# Substitutions in an antibody Fv against a Bordetella DUF4376 protein

The target was a DUF4376 domain-containing protein from Bordetella.

Target sequence: MIYYAQSTGGFYDSAVHGTAIPPDAVQITAAERDRALDAQASGKTISGVDSNGNMVLSDPPAPTLDELKLAKAADMTAACLAAIDSGFDYDGHRFDSDLVSRTNIIGTATGVQAGIALPQGFTWRTSDNENVPMDGDGVIALGAALLQHVNQQYATSWQLKAQIEAATTPEDIAAISWPSTP

Starting Fv, with VH and VL each numbered sequentially: VH: QVQLVESGGGVVRPGRSLRLSCAASGFTFSSYDMNWVRQAPGKGLEWVAYISSDGSTKYYRDSVKGRFTISRDDSKNTLYLQMNSLRTEDTAVYYCARMVGFLGLLLLSGGIFSVWGLGTTVTVSS VL: DIVMTQSPLSLSVTPGEPASISCRSSQSLENDLGLGLPDWYLQKPGHSPQLLIYLVDMQFSGVPDRFSGSGSGTEYTLKISRVEAEDVGVYYCMQSLEYPLTFGQGTKLEIK

In silico complex, binder last:
């Protein structure tokens, strides 16, 4: 005999569970058990059982506005980090801006400011593998361009997060997206 | 020939004041953030205070807030630490340190201490 | 405040052998650019501190190639590939992510 207990949300079989079946359990058919389990596998929620042994099913609750805001803000954070990593244009060239490149740019610029001399014939490699000659002032300017690129991405992220916070409907939240690159 | 030379240390009783000076030479002093770092006898390094290159931003460790004042005079290439209400736990060698920021005012904070002075000793005892 | 914890606090090394010093921080030292902000300083006996390594693994001017840094997050390491007599002193890690700036306790390196 098959049972459903509201108190536990579980299905029971008298041949298997014996005296472990909760006292509130309602006898159901195997067909109703199968119908409820199939519905649950397809995304429905089991809400309970009526006194006639019919399983009561419902749709899962929609996300709250706060849940939607949290998810969208996380999406904007991820898009910001991707934009930071995607490279930047400076002085007619494209430069890499992944973590290794950022470390090398900032570390070299900091070293120059602290008095480290660059090698004779020093060049910086662009994203398309061109070697651009640079002196110390050039590396410092490249570092400043990188930080401007990063600051622009964070400014965009903060603006979009302010729009998310101000949103009052799911539709307003859904409309917020990271700007497309031209 | 980049150099930092501290002066103004001495032996004083608790509750008294001292002013430390740090004379800078061989670099453009006004372009750099500056710090004071101290080391108690037989102890490790301890950051004390920071001043930005334009003098607009100052930070202090909690144990010296309200008692110590960092300042700079760019016309004299000199960093100062005014130490009021001295306590025995302020006994240390005081170093000035030139800081090179990770490209200034953008989203980065901090930097490196690229040049250190020789230190000046402050002893606070009864 | 970010606490910097060094280990070991003391180490005795045979000349020519490697040495390794760890620094653990109470929170990640990676900034918004993903850059790690530990620096390493050496204070030789009777001297002021001197910078060795910055931004995790960047060597400062005049620092021999036998010094190297590594790490990420909350765990950072200074390595000396072949210790020489001139390397004796106290090694400090420092974080510059936020104020107050904080140092580790120091690691005293001695020659056996």
């Amino acid at each position: 005999m098959i049972y459903y207990a509201q108190s536990t949300g579980g299905f029971y079989d008298s041949a298997v569970h014996g005296t472990a079946i909760p006292p509130d359990a309602v006898q159901i058919t195997a067909a109703e058990r199968d119908r409820a389990l199939d519905a649950q596998a397809s995304g429905k929620t089991i809400s309970g059982v009526d006194s006639n042994g019919n399983m009561v099913l419902s749709d899962p609750p929609a996300p709250t506005l706060d849940e939607l805001k949290l998810a969208k803000a996380a999406d904007m954070t991820a898009a910001c980090l991707a934009a930071i990593d995607s490279g930047f244009d400076y002085d007619g060239h494209r430069f890499d801006s992944d973590l290794v490149s950022r470390t090398n740019i900032i570390g070299t610029a900091t070293g120059v400011q602290a008095g480290i001399a660059l090698p004779q014939g020093f060049t910086w490699r662009t994203s398309d593998n061109e070697n651009v000659p640079m002196d110390g002032d050039g590396v410092i300017a490249l570092g400043a361009a990188l930080l401007q690129h990063v600051n622009q991405q964070y400014a965009t992220s903060w603006q979009l997060k302010a729009q998310i916070e101000a949103a009052t409907t799911p539709e307003d939240i859904a409309a917020i997206s990271w700007p497309s690159t031209p | 020939q980049v150099q930092l030379v501290e002066s103004g240390g001495g032996v004083v009783r608790p509750g008294r004041s001292l002013r430390l000076s740090c004379a800078a030479s061989g670099f453009t002093f006004s372009s750099y953030d500056m710090n004071w770092v101290r080391q108690a006898p037989g102890k490790g390094l301890e950051w004390v205070a920071y001043i930005s290159s334009d003098g607009s931003t100052k930070y202090y460790r909690d144990s010296v807030k309200g008692r110590f004042t960092i300042s700079r005079d760019d016309s004299k290439n000199t960093l100062y630490l005014q130490m009021n209400s001295l306590r025995t736990e302020d006994t240390a060698v005081y170093y000035c340190a030139r800081m090179v920021g990770f490209l200034g005012l953008l989203l980065l904070s901090g930097g490196i201490f690229s040049v250190w002075g020789l230190g000046t000793t402050v002893t606070v005892s009864s | 405040d970010i606490v910097m914890t060094q280990s070991p606090l003391s180490l005795s090394v045979t000349p020519g052998e490697p040495a390794s010093i760890s620094c653990r921080s109470s929170q990640s030292l990676e900034n918004d650019l993903g850059l790690g902000l530990p620096d390493w300083y050496l204070q030789k006996p009777g001297h002021s501190p001197q910078l060795l390594i910055y931004l995790v693994d960047m060597q400062f001017s005049g620092v021999p190639d036998r010094f190297s840094g590594s790490g990420s997050g909350t765990e950072y390491t200074l390595k000396i590939s072949r210790v020489e007599a001139e390397d004796v002193g106290v090694y400090y890690c420092m974080q510059s992510l936020e104020y107050p700036l904080t140092f580790g306790q120091g690691t005293k390196l001695e020659i056996k």

All structures and binding effects described here were predicted by computation, and none was measured.

## Round 1: Y to W at VH position 32

In the starting design, which served as the first reference, VH Y32 in CDR-H1 formed a hydrogen bond to the backbone of target Q113. With W in its place, the design scored below the reference and was set aside. The model could not place the variant reliably, so its contacts were unknown. The larger indole ring may have been hard to accommodate.

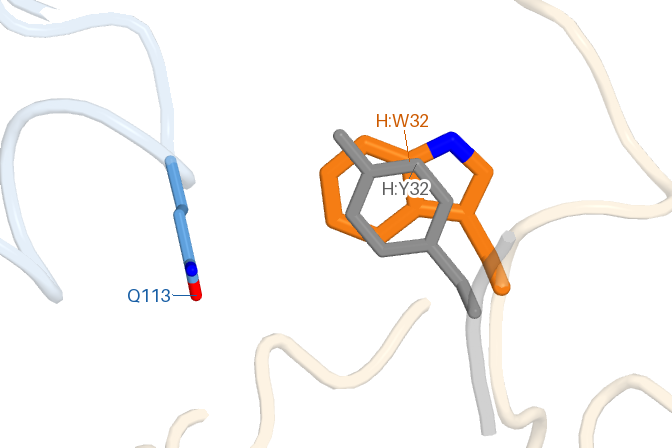
Y to W at VH position 32 beside target Q113, with the old side chain gray, the new one orange and the target blue. Each close-up shows one of several predicted models, with close polar atoms joined by dashes; the description keeps to bonds found in a majority of the models.

## Round 2: F to D at VH position 102

VH F102 in CDR-H3 rested against target T110. Substituting D made the design far less likely to bind, by the model, and F stayed. No dependable pose emerged. Trading an aromatic ring for a short carboxylate probably removed packing surface and put a charge where it was poorly solvated.

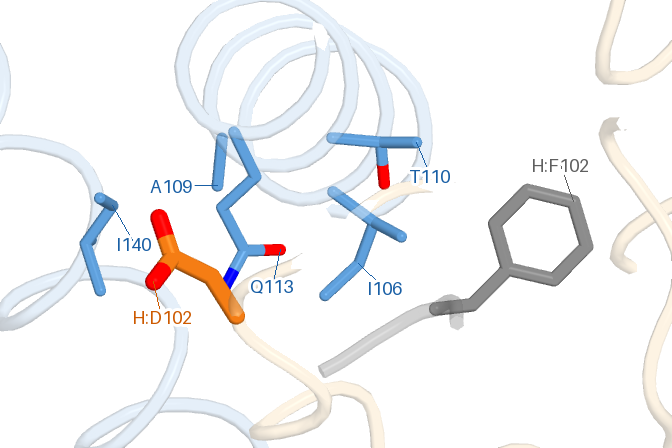
F to D at VH position 102, overlaid on the earlier design's pose, with target I106, A109, T110, Q113 and I140.

## Round 3: G to Q at VH position 101

VH G101 in CDR-H3 only grazed target T110 and Q113. The Q variant scored above the reference and replaced it.

Q101 itself made just a glancing contact with target Q113. Elsewhere, VL M58 gained packing against target T103, while VH L103 lost its packing against target A109. The benefit may have been indirect, since replacing glycine restricts the backbone and could have steadied the loop.

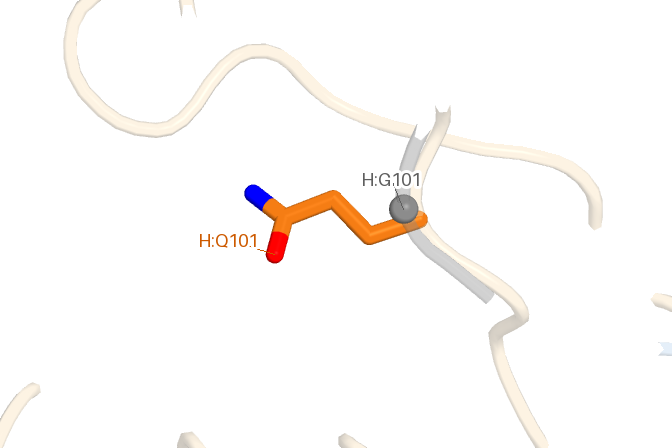
G to Q at VH position 101, with no target residue near enough to be drawn.

## Round 4: F to Y at VH position 102

VH F102, still lying against target T110, was changed to Y. The variant scored about level with the reference and was not adopted.

Y102 kept the T110 contact. VH L105 gained packing with target V150, and VL L55 took over from VL M58 against target T103. Beside the result for D, this suggested that the ring mattered and an added hydroxyl made little difference.

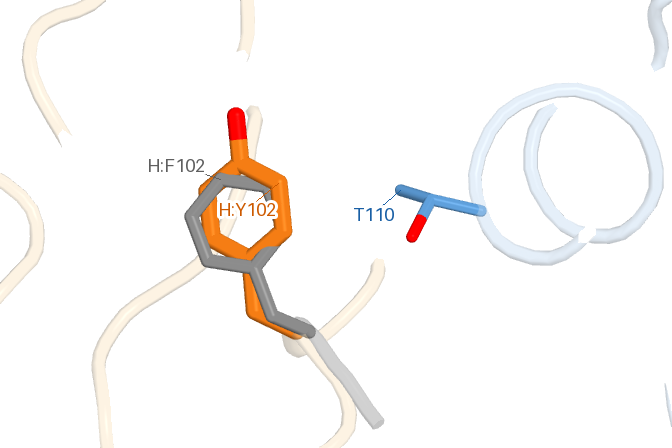
F to Y at VH position 102, with target T110.

## Round 5: D to L at VL position 32

VL D32 in CDR-L1 used its backbone to form a hydrogen bond with target Y154. The substitution to L was expected to hurt binding, so D was retained. L32 made the same bond, and the contacts did not explain the decline. A hydrophobic side chain may have suited these surroundings less well than a carboxylate.

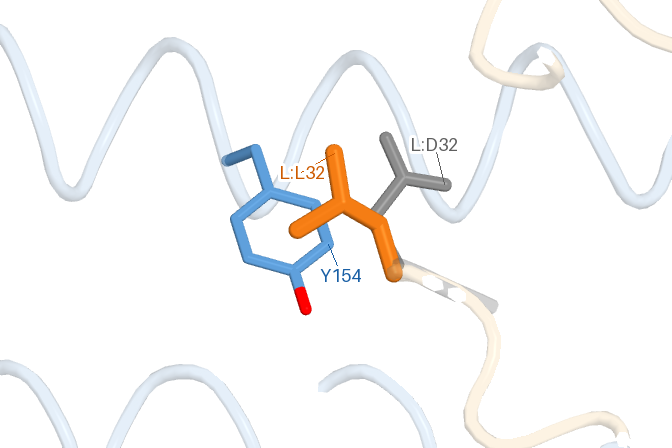
D to L at VL position 32, with target Y154.

## Round 6: D to I at VL position 57

VL D57 in CDR-L2 had only a faint contact with target T103. With I there, the design was more likely to bind, by the model, and it became the reference, carrying VH Q101 with it.

I57 packed against T103. Its branched hydrocarbon side chain could plausibly meet the threonine methyl group without the cost of stripping water from a charge.

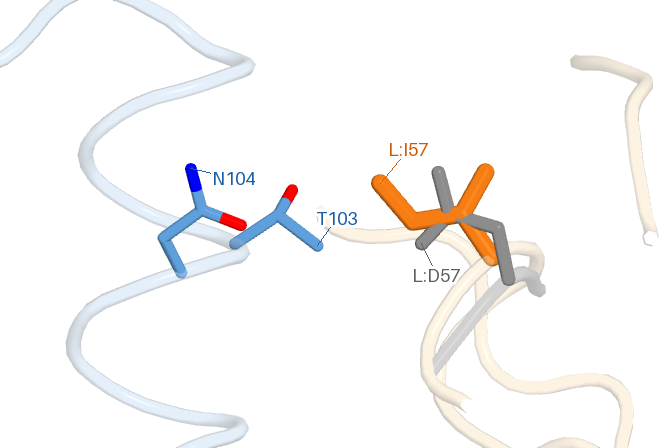
D to I at VL position 57, with target T103 and N104.

## Round 7: S to D at VH position 114

VH S114 in CDR-H3 brushed target A114. Changing it to D gave a design that scored below the reference and was dropped.

D114 remained in similarly light contact. VH L103 regained packing against target A109, while VH L105 lost packing against target Y154. The new charge had no evident partner on the target and may have shifted the loop unfavorably.

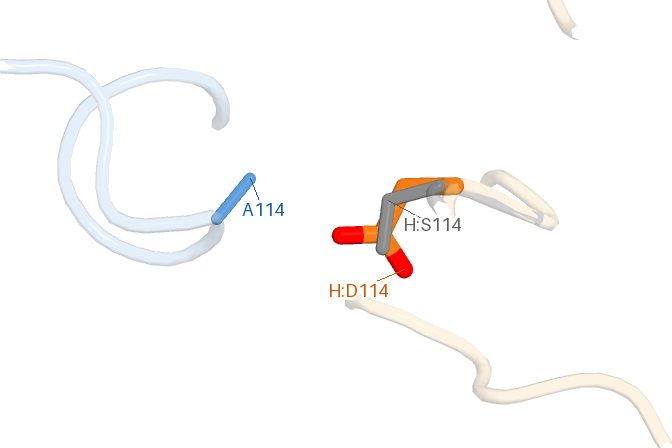
S to D at VH position 114, with target A114.

## Round 8: D to F at VL position 32

VL D32, bonded through its backbone to target Y154, was replaced by F. By the model, this variant was less likely to bind, and the reference stood.

F32 preserved the hydrogen bond and added packing against Y154, but VH L105 lost its packing with target L147 and Y154. The ring may have competed with VH L105. However, L at VL position 32 had also scored lower without that rearrangement, so loss of the carboxylate was the simpler shared explanation.

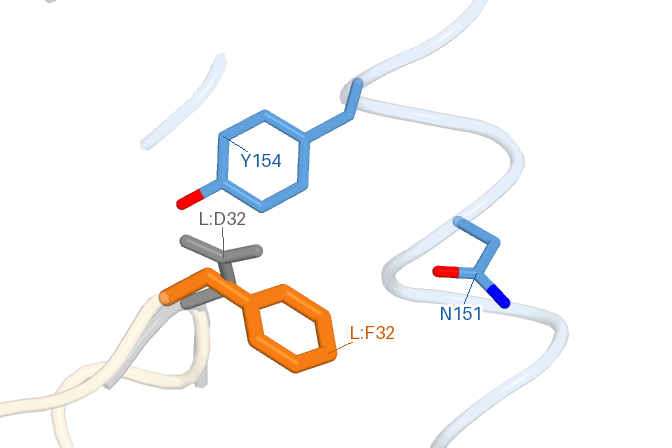
D to F at VL position 32, with target N151 and Y154.

## Round 9: G to R at VL position 34

VL G34 in CDR-L1 lay just within reach of target L99 and R102. Introducing R was expected neither to help nor to hurt appreciably, and G was kept.

R34 packed against target L81 and formed a salt bridge with target D85, but it also brought its positive charge near target R102. That repulsion may have cancelled the value of the new contacts.

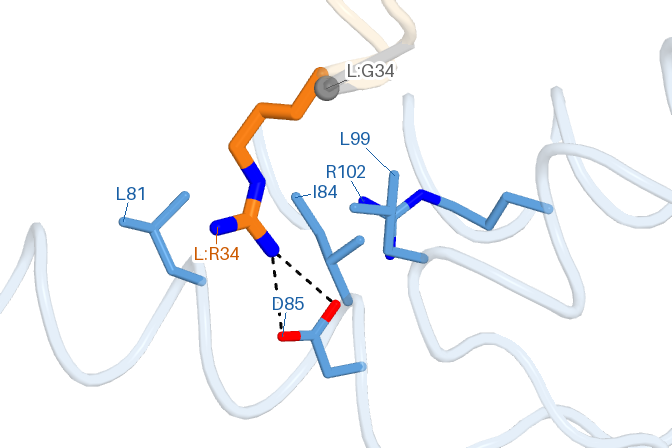
G to R at VL position 34, with target L81, I84, D85, L99 and R102.

## Round 10: L to H at VH position 105

In the reference, VH L105 in CDR-H3 lay against target L147, N151 and Y154. The H variant scored about the same and was not carried forward. H105 had no persistent contact with the target. The leucine's packing, which had shifted between earlier variants, therefore seemed to contribute little.

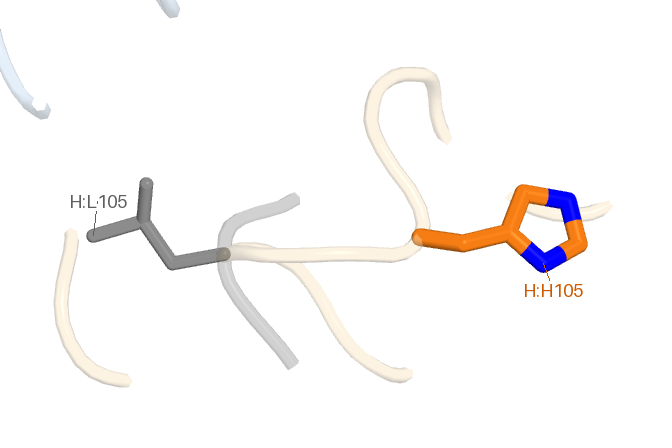
L to H at VH position 105, with the old binder overlaid on the new pose and no target residue close enough to draw.

## Round 11: Y to N at VH position 32

VH Y32, the hydrogen-bond partner of the target Q113 backbone, was changed to N. The design was about as likely to bind as the reference, by the model, and Y remained.

N32 made no lasting target contact, and VH L105 lost packing against target L147 and Y154. The hydrogen bond thus appeared dispensable, which pointed to bulk as the likelier problem with W.

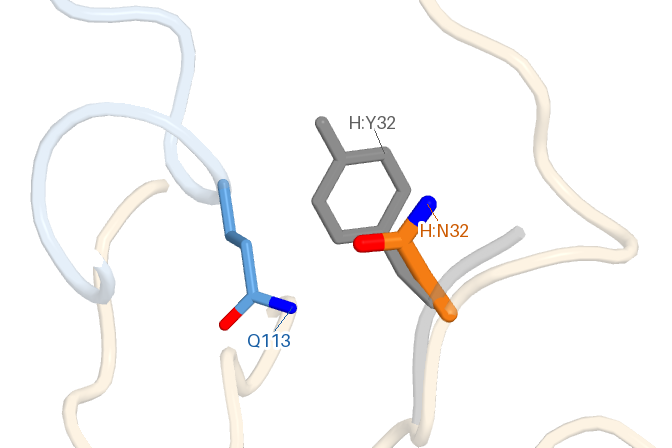
Y to N at VH position 32, with target Q113.

## Round 12: D to E at VL position 32

E was substituted for VL D32, whose contact was the backbone hydrogen bond to target Y154. The variant scored on a par with the reference, which stayed in place.

E32 retained the bond, as L and F had. Only the acidic replacement had matched D, suggesting a preference for negative charge, or at least polarity, although no salt bridge to the target was seen.

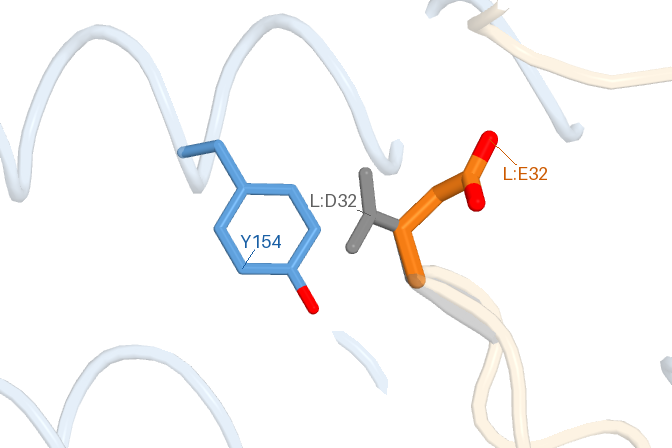
D to E at VL position 32, with target Y154.

## Round 13: V to Y at VH position 100

VH V100 in CDR-H3 sat against target Q113 and A114. The Y variant scored far below the reference and was discarded. Its placement on the target was too uncertain to assign contacts. Valine probably occupied a tight space against the helix, with too little room for a phenol ring.

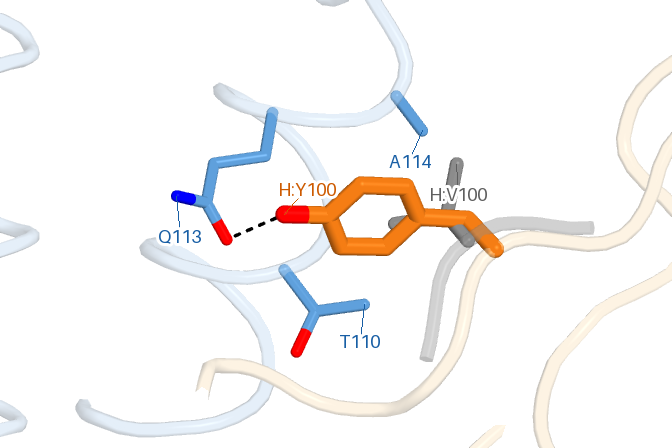
V to Y at VH position 100, with target T110, Q113 and A114.

## Round 14: P to L at VL position 38

VL P38 in CDR-L1 had no consistent contact with the target. Replacing it with L was expected to help binding, and this variant became the reference.

L38 likewise made no steady target contact, but VL M58 gained packing against target N104. Removing proline's backbone constraint, or changing the packing within the Fv, may have repositioned nearby loops. The contacts alone did not establish the cause.

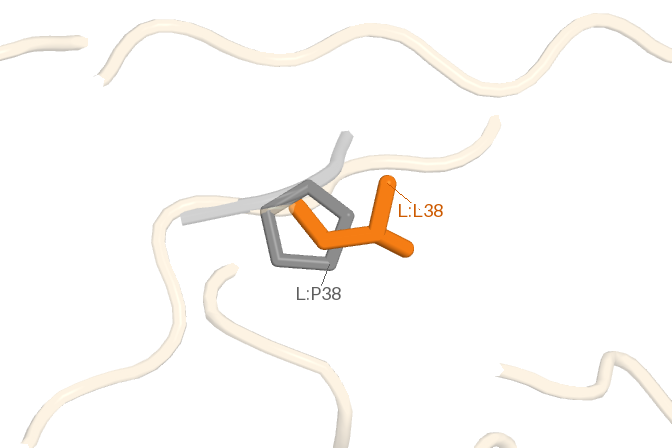
P to L at VL position 38, with no target residue within drawing distance.

## The design with VH Q101, VL I57 and VL L38

The best design came from round 14 and combined G to Q at VH position 101, D to I at VL position 57 and P to L at VL position 38.

Final sequences: VH: QVQLVESGGGVVRPGRSLRLSCAASGFTFSSYDMNWVRQAPGKGLEWVAYISSDGSTKYYRDSVKGRFTISRDDSKNTLYLQMNSLRTEDTAVYYCARMVQFLGLLLLSGGIFSVWGLGTTVTVSS VL: DIVMTQSPLSLSVTPGEPASISCRSSQSLENDLGLGLLDWYLQKPGHSPQLLIYLVIMQFSGVPDRFSGSGSGTEYTLKISRVEAEDVGVYYCMQSLEYPLTFGQGTKLEIK

It scored far above the starting design, and its interface was predicted with confidence. That interface included a hydrogen bond from VH R98 to the backbone of target A114, which could not be traced to any single substitution.

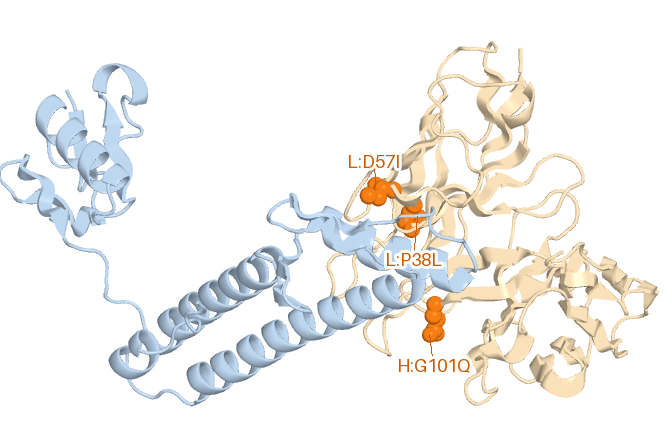
The whole final complex, with the target pale blue, the binder pale orange and the side chains that differ from the start as orange spheres.

## What the predictions favored

The predictions favored mostly nonpolar packing along the target helix from R102 to A114. VL L35, L55, I57 and M58 covered the stretch from target R102 to G107. VH V100, F102 and I112 gathered around target T110 with VL Y54, which also bonded to the target G107 backbone. VL F60 and S61 met target I116, while VH L103 and VL L33 reached target G143, L147 and V150. Many of these positions were never varied, so their importance was inferred from contacts alone.

Among the positions tested, the model preferred an aromatic ring at VH 102, compact V at VH 100, hydrophobic I at VL 57 and an acidic residue at VL 32. It also favored Q at VH 101 and L at VL 38, probably for their effects on loop shape. The side-chain contacts of VH Y32 and L105 appeared expendable, and a salt bridge from VL 34 brought no net gain beside target R102.

The predictions argued against bulky replacements such as W at VH 32 or Y at VH 100, hydrophobic residues at VL 32, and a carboxylate at VH 102 or VH 114, facing the uncharged surface around target T110 and A114.